# Fitting an antibody Fv to a GntR-type domain

The target is an HTH gntR-type domain-containing protein from Actinomycetes, and the binder is an antibody Fv.

Target sequence: MGRMRAVYVGHVSDTEEPEKPLDPMSARPLYVQLADIVERKIASGELAPDRPIPSENHLADEYGVARLTARRATQELRERGLVVTVRGKGSFVVERPPVQAATEGDEPTEE

Starting design: VH: EVQLVESGGGLVQPGRSLRLSCTASGFDLRLYWMDWVRQAPGKGLEWVAEIEFDAGKLHTEYAESVKGRFTISRDDSKSIVYLQMNSLRTEDTALYYCTRDDPNSDDGSLVSYMDVWGKGTTVTVSS VL: DIQMTQSPSSVSASVGDRVTITCRASQSIDTYLNWYQQKPGKAPKLLIYKASTLQSGVPSRFSGSGSGTDFTLTISSLQPEDFASYFCQQASTNPITFGGGTKVEME

Modelled complex:
């Protein structure tokens, strides 16, 4: 919901450097942590709609994880509805609708 | 060790059904696409069906020659992929291979390739 | 559907010969082409993926080239274990399609 805002405050990860290193000692699986990193890049616009995300080999090299961990992260992003995979082309950030349609059903602010 | 073992082939009459099983071991079935490929006696390879595990949704595809008659499915708890073959015809006679199709994205593009094959199970459809 | 036309359908060759097999796609498939070897009575085995990348464990006498619609598999010096059938397969779009195969036989 909040990430539908057009402006992102002071995004410093324009340099492609990971903001937070993966933590192998965390109870959170590495593939979840990696998916969170990529999701943040999608939300910031660093990874634009209808454009590819980094390949599993690139993600593995950049973040120091096994190739199949990066693949599981990409599957996680698809589960989240953020990425689609196309045979012969790769995995792409989904197109987002310009109109926000689901605000009434999921926001229980105190009003 | 990575292995695929097919079973369930046999001799059946036209119009009958068979269910093929592919037991997978040594890898996470959910990280790969899984395919069935058949080979008629003395003939080339023909793709039959594909199933992709994607969380919350199964994606299946079929060759036109089997669409509506064959159903690919899977049981993650047993690491088995199935091919339900209904309304069998004599032209379905073939050795049926289960394959692991690796959706590798080496360079920012996804190129899949069948890097593991089972030995196959023979289906003969004859009066 | 993308049709894959493979030629020749068979080759008679001797150990040490250079063997060239071609595969043509009915439309561009970029480099999304794989090659498989099948020995009699055995399952196919992946040799080359993405037109030119050798699968692990495949001898360097095998090489692949091409992009777009025209692709070639070359065996630089045929060995006794290379007498087999060879299939190309496009990985660009469903339905997945294979070439008709090339049988490499001892002369």
């Amino acid at each position: 919901m909040g990430r539908m805002r057009a402006v992102y405050v002071g995004h410093v990860s324009d340099t492609e450097e990971p903001e937070k290193p993966l933590d192998p000692m965390s109870a959170r699986p590495l593939y979840v942590q990696l998916a969170d990193i990529v999701e943040r890049k999608i939300a910031s616009g660093e990874l634009a709609p209808d454009r590819p995300i980094p390949s599993e080999n690139h993600l593995a090299d950049e973040y120091g994880v096994a190739r199949l961990t990066a693949r599981r992260a990409t599957q996680e992003l698809r589960e989240r509805g953020l990425v689609v995979t196309v045979r012969g082309k790769g995995s792409f950030v989904v197109e987002r609708p310009p109109v926000q349609a689901a605000t009434e059903g999921d926001e229980p602010t105190e009003e | 060790e990575v292995q695929l073992v097919e079973s369930g082939g046999g001799l059946v009459q036209p119009g009958r059904s068979l269910r093929l099983s592919c037991t997978a071991s040594g890898f996470d079935l959910r990280l790969y696409w899984m395919d069935w490929v058949r080979q008629a006696p003395g003939k080339g390879l023909e793709w039959v069906a594909e199933i992709e595990f994607d969380a919350g949704k199964l994606h299946t595809e079929y060759a036109e020659s089997v669409k509506g008659r064959f159903t690919i499915s899977r049981d993650d708890s047993k690491s088995i992929v199935y091919l339900q073959m209904n309304s069998l015809r004599t032209e379905d006679t073939a050795l049926y291979y289960c394959t692991r199709d690796d959706p590798n994205s080496d360079d920012g593009s996804l190129v899949s390739y069948m890097d593991v094959w089972g030995k196959g199970t023979t289906v003969t459809v004859s009066s | 559907d993308i049709q894959m036309t493979q030629s020749p359908s068979s080759v008679s060759a001797s150990v040490g010969d250079r063997v060239t097999i071609t595969c043509r796609a009915s439309q561009s498939i970029d480099t999304y082409l794989n090659w498989y070897q099948q020995k009699p009575g055995k399952a196919p085995k992946l040799l080359i993926y993405k037109a030119s990348t050798l699968q692990s464990g495949v001898p360097s006498r095998f090489s692949g080239s091409g992009s777009g619609t025209d692709f070639t598999l070359t065996i630089s010096s045929l060995q006794p274990e290379d007498f087999a059938s060879y299939f190309c397969q496009q990985a660009s779009t469903n339905p997945i399609t294979f070439g008709g195969g090339t049988k490499v036989e001892m002369e």

All structures and binding outcomes here come from computation, and none has been measured. Binder residues carry H: (heavy chain) or L: (light chain), while target residues have no prefix. Numbering is sequential along each chain.

The starting design sits across an arginine-rich helical face and a neighbouring pair of strands. H:L31 rests on L68, R71 and R72, H:D102 forms salt bridges with R67 and R71, and H:D54 pairs with R78. The loop residue R87 is surrounded by H:W33, H:E50, H:D101, H:S112, L:N94 and L:I96. Each candidate mutates the incumbent, the best design so far.

## Candidate 1

Problem: In CDR-H3, H:D101 forms a salt bridge with R87, and H:P103 rests against R71. Are H:D101Y and H:P103Q bad news for predicted binding?

Solution: Yes, predicted binding is weaker, and the incumbent stays. The candidate has no reliable placement. Losing a charge pair or proline's rigidity could matter, but their effects cannot be separated.

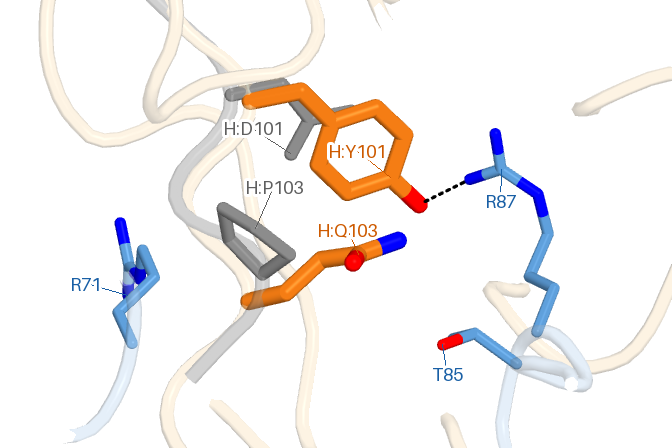
H:P103Q and H:D101Y near R71, T85 and R87, with old side chains gray, new ones orange and target residues blue. In every panel, a dashed line is a polar contact in that particular model; the text follows the consensus of the predictions, so the two can differ.

## Candidate 2

Problem: H:N104 grazes E56, N57, R67 and R71, H:D107 grazes S55, and H:G108 brushes S55, K89 and G90. Label H:N104K with H:D107T and H:G108W as gain, loss or neutral.

Solution: A predicted loss, with uncertain geometry, so nothing is kept. Lysine may be repelled by the arginines, or tryptophan may not fit where glycine does.

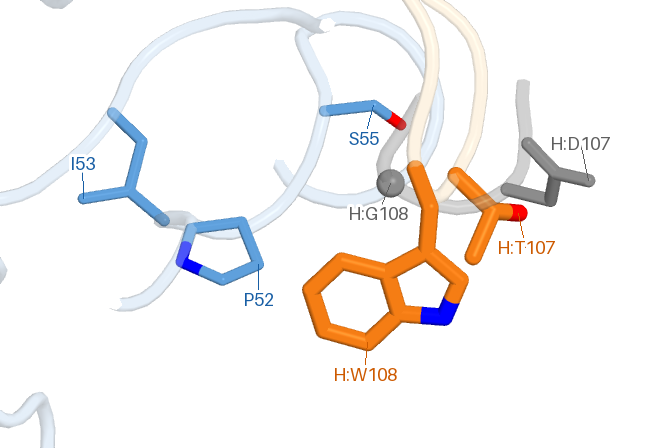
H:G108W and H:D107T with P52, I53 and S55.

## Candidate 3

Problem: H:D107 has only faint contact with S55. Would one expect H:D107T alone to bind less well than the incumbent?

Solution: No, comparable binding is expected, and the incumbent stays. Threonine also just grazes S55, while H:N104 gains a hydrogen bond to E56 and H:L110 meets G90. The previous loss therefore probably involves H:N104K, H:G108W or both.

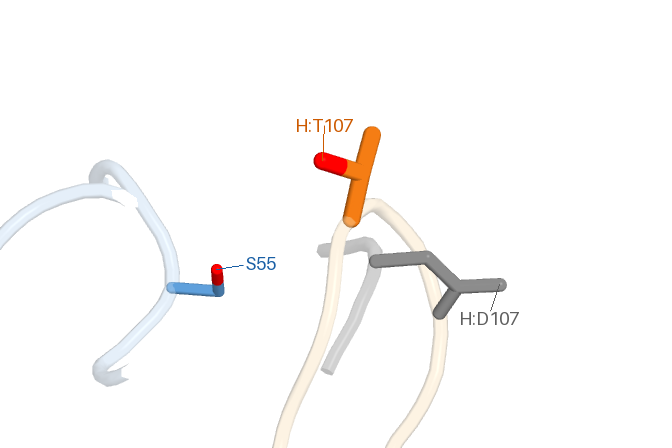
H:D107T beside S55.

## Candidate 4

Problem: H:L31 lies against L68, R71 and R72, its backbone bonding to R71. H:P103 touches R71, H:L110 shares a backbone hydrogen bond with G88, and L:A91 grazes R87. Are H:L31S, H:P103D, H:L110Q and L:A91E bad news for modelled binding?

Solution: Yes, the prediction worsens, and all are discarded. No dependable pose emerges. Replacing nonpolar side chains with polar ones may cost more packing than the added acids repay.

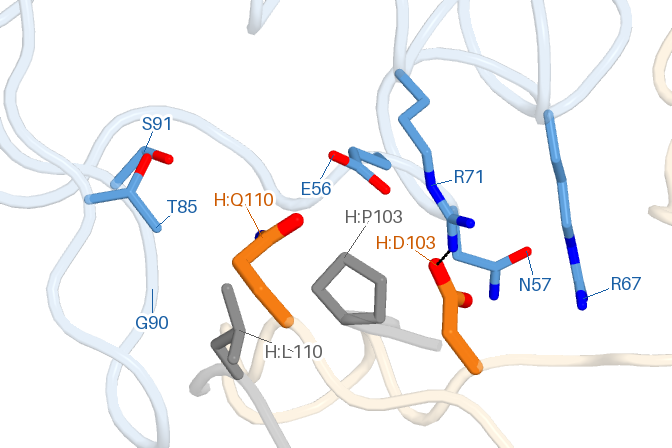
H:L110Q and H:P103D with E56, R67, R71, T85 and G90.

## Candidate 5

Problem: H:Y32 brushes L68 and R71. H:D102 pairs with R67 and R71, although it lies near the like-charged E56. Is H:Y32R with H:D102Y a gain, a loss or neutral?

Solution: A computed loss, and the incumbent stands. The new contacts are unclear, but removing an acid and adding a base plausibly suits this positive helix poorly.

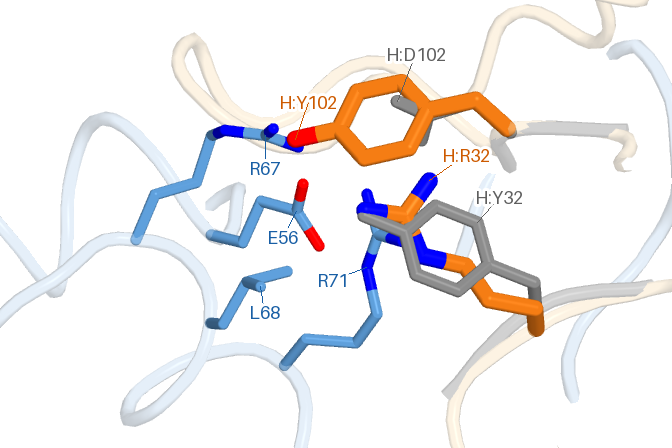
H:D102Y and H:Y32R laid onto the earlier pose, with E56, R67, L68 and R71.

## Candidate 6

Problem: In CDR-H1, H:W33 lies against R87. Is weaker binding expected from H:W33Q?

Solution: Yes, weaker binding is predicted, so tryptophan stays. The candidate cannot be placed with confidence. A broad aromatic ring probably gives the arginine a surface that glutamine cannot supply.

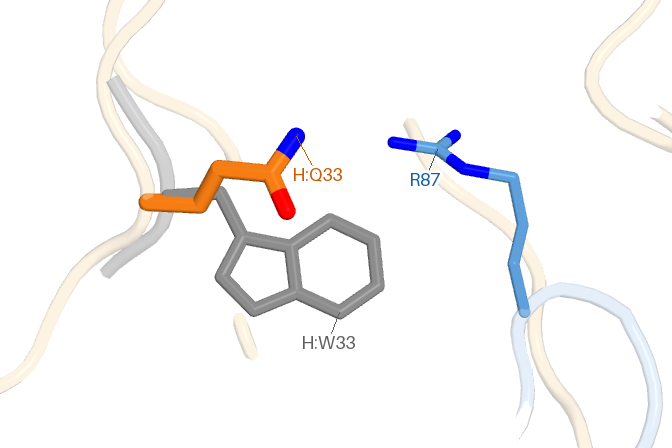
H:W33Q laid onto the earlier pose, beside R87.

## Candidate 7

Problem: In CDR-H3, H:S105 sits against S55 and E56. Is H:S105D bad news for computed binding?

Solution: No, the prediction is good news, and this becomes the incumbent. Aspartate keeps both contacts. H:F53 and H:A55 now meet R78, and H:L110 meets G90, while the H:R30–Q75, H:D102–R67 and H:P103–R71 interactions disappear. An acid beside E56 looks unpromising, but aspartate often suits the start of a helix, where backbone NH groups are exposed, and that may apply here.

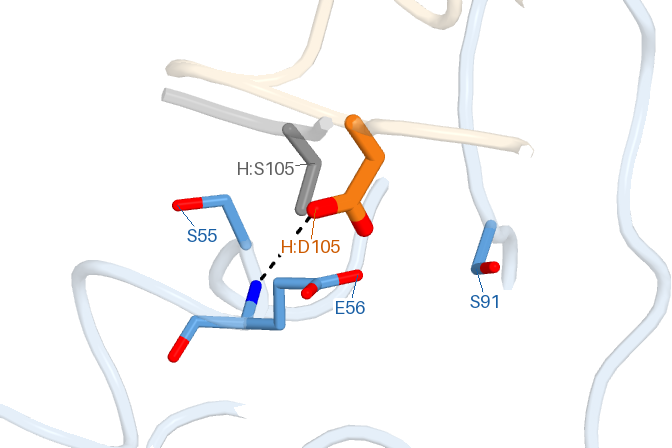
H:S105D with S55, E56 and S91.

## Candidate 8

Problem: H:A55 touches R78 and E79, H:L58 has no lasting contact, and H:D101 now only grazes R87. L:Y32 rests on G88 and bonds to its backbone. Label H:A55H, H:L58R, H:D101Q and L:Y32F together as gain, loss or neutral.

Solution: A predicted gain, and all carry forward. H:H55 and H:R58 make no persistent contact, and H:Q101 grazes R87. L:F32 stays on G88 without the hydroxyl's bond, and H:L31 loses its backbone bond to R71. These contacts do not explain the improvement.

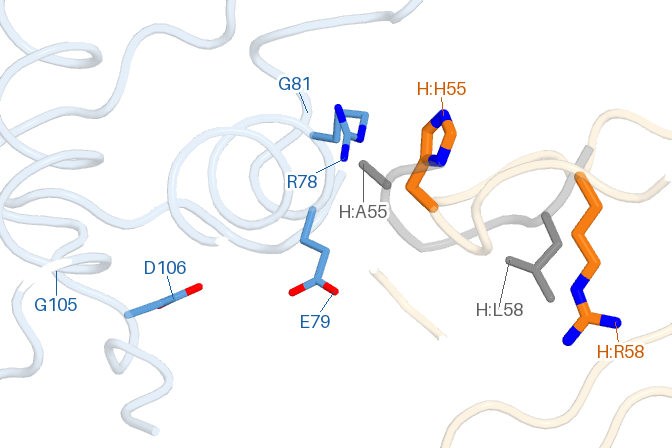
H:A55H and H:L58R with the target's R78, E79, G81, G105 and D106.

## Candidate 9

Problem: H:D105 touches S55 and E56 and now bonds to the E56 backbone. H:Y32 grazes R71, H:S109 brushes G88 and K89, and L:A91 grazes R87. Are H:Y32E, H:D105H, H:S109Q and L:A91D together expected to weaken binding?

Solution: Yes, much weaker binding is predicted, and none is kept. The pose is unresolved. Losing the aspartate's bond is one possible cause, and adding acids near arginines evidently guarantees nothing.

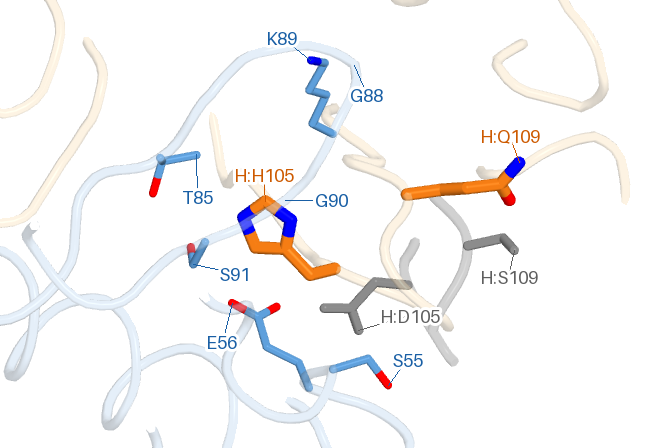
H:D105H and H:S109Q with S55, E56, G88 and K89.

## Candidate 10

Problem: H:W33 rests on R87, and H:G108 lightly touches S55 and K89. Are H:W33Q and H:G108W bad news for modelled binding?

Solution: Yes, very bad news in the prediction, with no trustworthy pose, so the incumbent stays. H:W33Q is already unfavorable alone, and bulk at H:G108 may add to the damage.

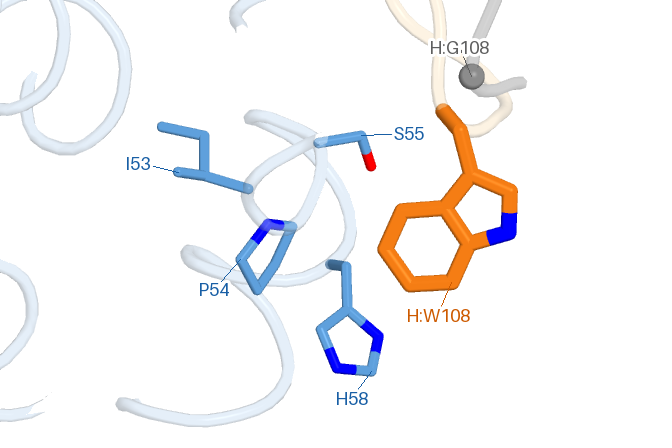
H:G108W with the target's I53, P54, S55 and H58.

## Candidate 11

Problem: H:W33 lies against R87, and H:D106 now forms a salt bridge with R67. Is H:W33D with H:D106W a gain, a loss or neutral?

Solution: A large predicted loss, and both are dropped. No clear placement emerges. The swap probably deprives each arginine of a suitable partner: a ring for R87 and an acid for R67.

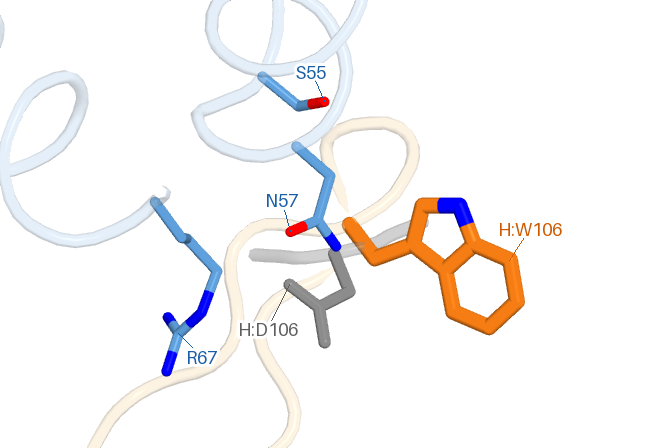
H:D106W with S55, N57 and R67.

## Candidate 12

Problem: In CDR-H2, H:F53 contacts R78 and T85, while H:H55 has no regular partner. H:D105 touches S55 and bonds to the E56 backbone. Is weaker binding expected from H:F53Y, H:H55P and H:D105S?

Solution: Yes, far weaker binding is predicted, and the incumbent stands. With the pose uncertain, the added hydroxyl, proline's backbone constraint and the missing aspartate all remain suspects.

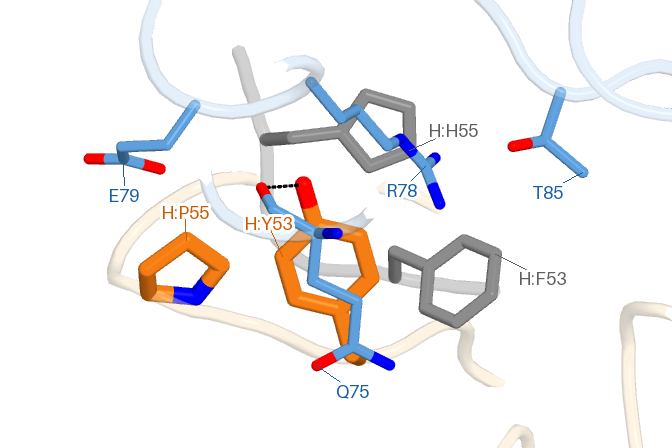
H:F53Y and H:H55P with Q75, R78, E79 and T85.

## Candidate 13

Problem: H:D54 and H:H55 currently lack stable contacts. H:L110 lies on G88 and G90, with a backbone bond to G88. Are H:D54N, H:H55A and H:L110I bad news for predicted binding?

Solution: No, modelled binding improves, and all are adopted. H:N54 touches V84 and T85 and bonds to the T85 backbone. H:A55 touches V84 and pairs backbones with V83, as H:G56 does with R78. H:I110 contacts T85, R87 and G90, with backbone bonds to G88 and K89. Beta-branched isoleucine may favor an extended backbone along the target's strand, though the CDR-H2 mutations could matter as much.

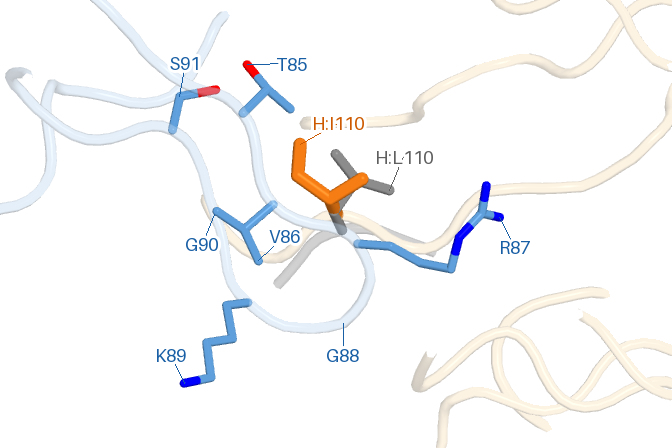
H:L110I with the target segment from T85 to S91.

## Candidate 14

Problem: H:D28 grazes R72, and H:L31 rests on L68, R71, R72 and Q75. H:G56 pairs backbones with R78, and H:D105 touches S55 and E56. Label H:D28E, H:L31P, H:G56Y and H:D105E together as gain, loss or neutral.

Solution: A computed loss, so none is kept. The pose shifts: H:E28 has no lasting contact, H:P31 retains only Q75, and H:Y56 meets G81 and V94. H:E105 bonds to the E56 backbone and, through its own backbone, to R67. H:N54 leaves V84 and T85 for V83. Reduced packing on the helix may outweigh the new contacts.

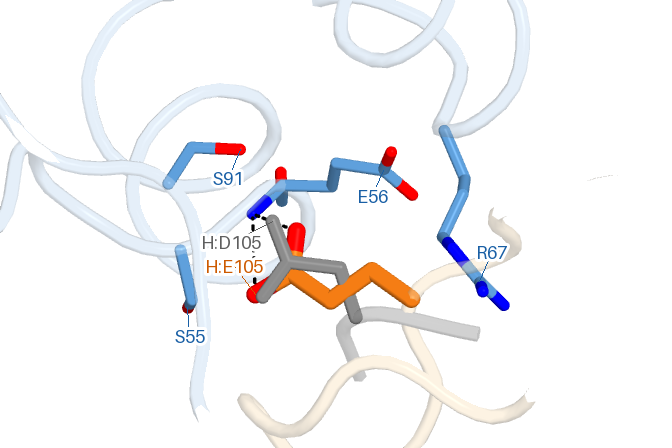
H:D105E with S55, E56, R67 and S91.

## Candidate 15

Problem: H:K57 in CDR-H2 has no consistent target contact, and H:S109 in CDR-H3 grazes K89. Would one expect H:K57R with H:S109V to bind less well?

Solution: No, far better binding is expected, making this the incumbent. H:R57 still lacks a partner, and H:V109 only brushes G88 and K89. Elsewhere, H:N104 and the H:D105 backbone gain bonds to R67, H:I110 reaches V86, and H:W33 loses a contact with T85. Valine may help shape the loop, but direct contacts do not explain the gain, and the effects of the two mutations cannot be told apart.

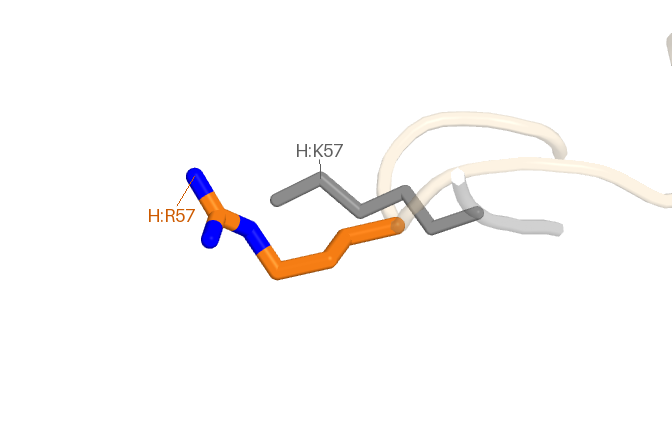
H:K57R with the old binder laid onto the new pose and no target residue close enough to draw.

## Candidate 16

Problem: H:D107 grazes S55, and H:G108 brushes S55, K89 and G90. Are H:D107L and H:G108L bad news for computed binding?

Solution: Yes, predicted binding falls sharply, and both are rejected. H:L107 finds no stable partner, and H:L108 only grazes K89. H:D106 gains a bond to N57, but H:D105 loses R67, and H:I110 loses V86 and R87. Since threonine is tolerated at H:107 in Candidate 3, a loop shape that needs glycine is a plausible, unproven explanation.

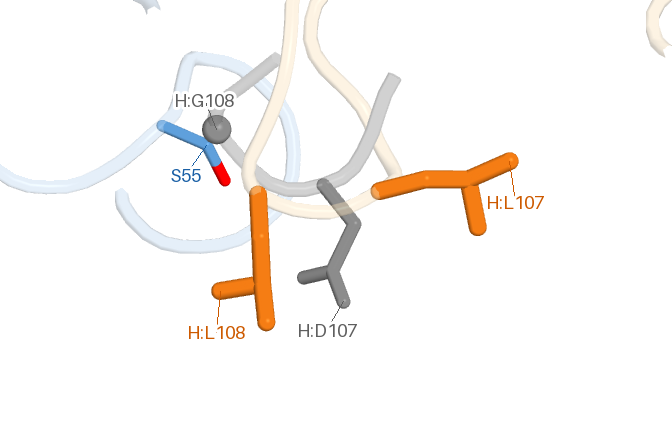
H:G108L and H:D107L beside S55.

## Candidate 17

Problem: H:D105 sits against S55 and the like-charged E56, bonds to the E56 backbone, and uses its own backbone to bond to R67. Is H:D105S a gain, a loss or neutral?

Solution: A large predicted loss, so aspartate stays. Serine keeps only the packing against E56, although H:D106 gains a bond to N57. The hydrogen bonds made with aspartate in place apparently outweigh its repulsion from E56.

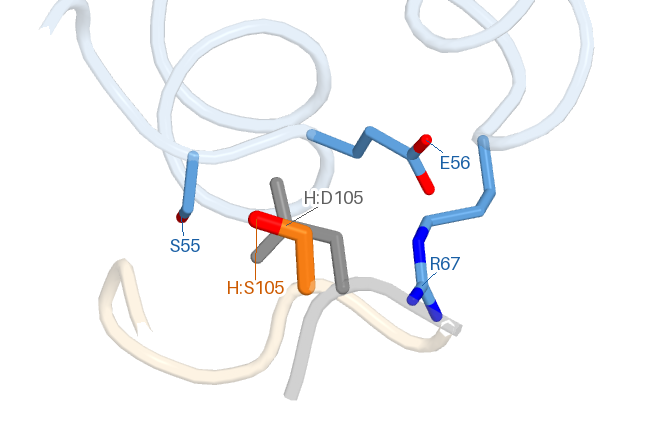
H:D105S with S55, E56 and R67.

## The resulting design

The best design is Candidate 15, predicted to bind far better than the start, with a confidently modelled interface. It carries H:D54N, H:K57R, H:L58R, H:D101Q, H:S105D, H:S109V, H:L110I and L:Y32F.

Final sequence: VH: EVQLVESGGGLVQPGRSLRLSCTASGFDLRLYWMDWVRQAPGKGLEWVAEIEFNAGRRHTEYAESVKGRFTISRDDSKSIVYLQMNSLRTEDTALYYCTRQDPNDDDGVIVSYMDVWGKGTTVTVSS VL: DIQMTQSPSSVSASVGDRVTITCRASQSIDTFLNWYQQKPGKAPKLLIYKASTLQSGVPSRFSGSGSGTDFTLTISSLQPEDFASYFCQQASTNPITFGGGTKVEME

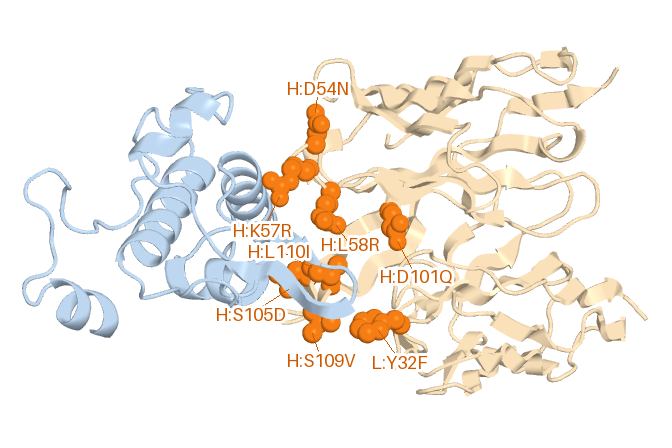
The whole final complex, with the target pale blue, the binder pale orange and side chains that differ from the start as orange spheres.

## What this target wants

The predictions favor enclosing R87 with an aromatic ring at H:W33, an acid at H:E50, nonpolar packing from L:I96, and hydrogen bonds from H:Q101, H:S112 and L:N94. Beside S55 and E56, they favor aspartate at H:105. Single mutations support H:W33 and H:D105, while the other preferences rest on contacts or combined mutations.

Along the helix, the favored design mixes packing from H:L31, H:F53 and H:A55 with the salt bridges H:D28–R72, H:R30–E79 and H:D102–R71, and H:N104 bonds to R67. From T85 to G90, it uses the branched side chain and backbone of H:I110, with H:V109 alongside and L:F32 against G88.

The predictions argue against glutamine at H:33 and serine at H:105. Less directly, they discourage bulk at H:108, serine or proline at H:31, and aromatic replacements for H:D102 or H:D106. Although the site is rich in arginine, placing each acid well appears to matter more than adding negative charge.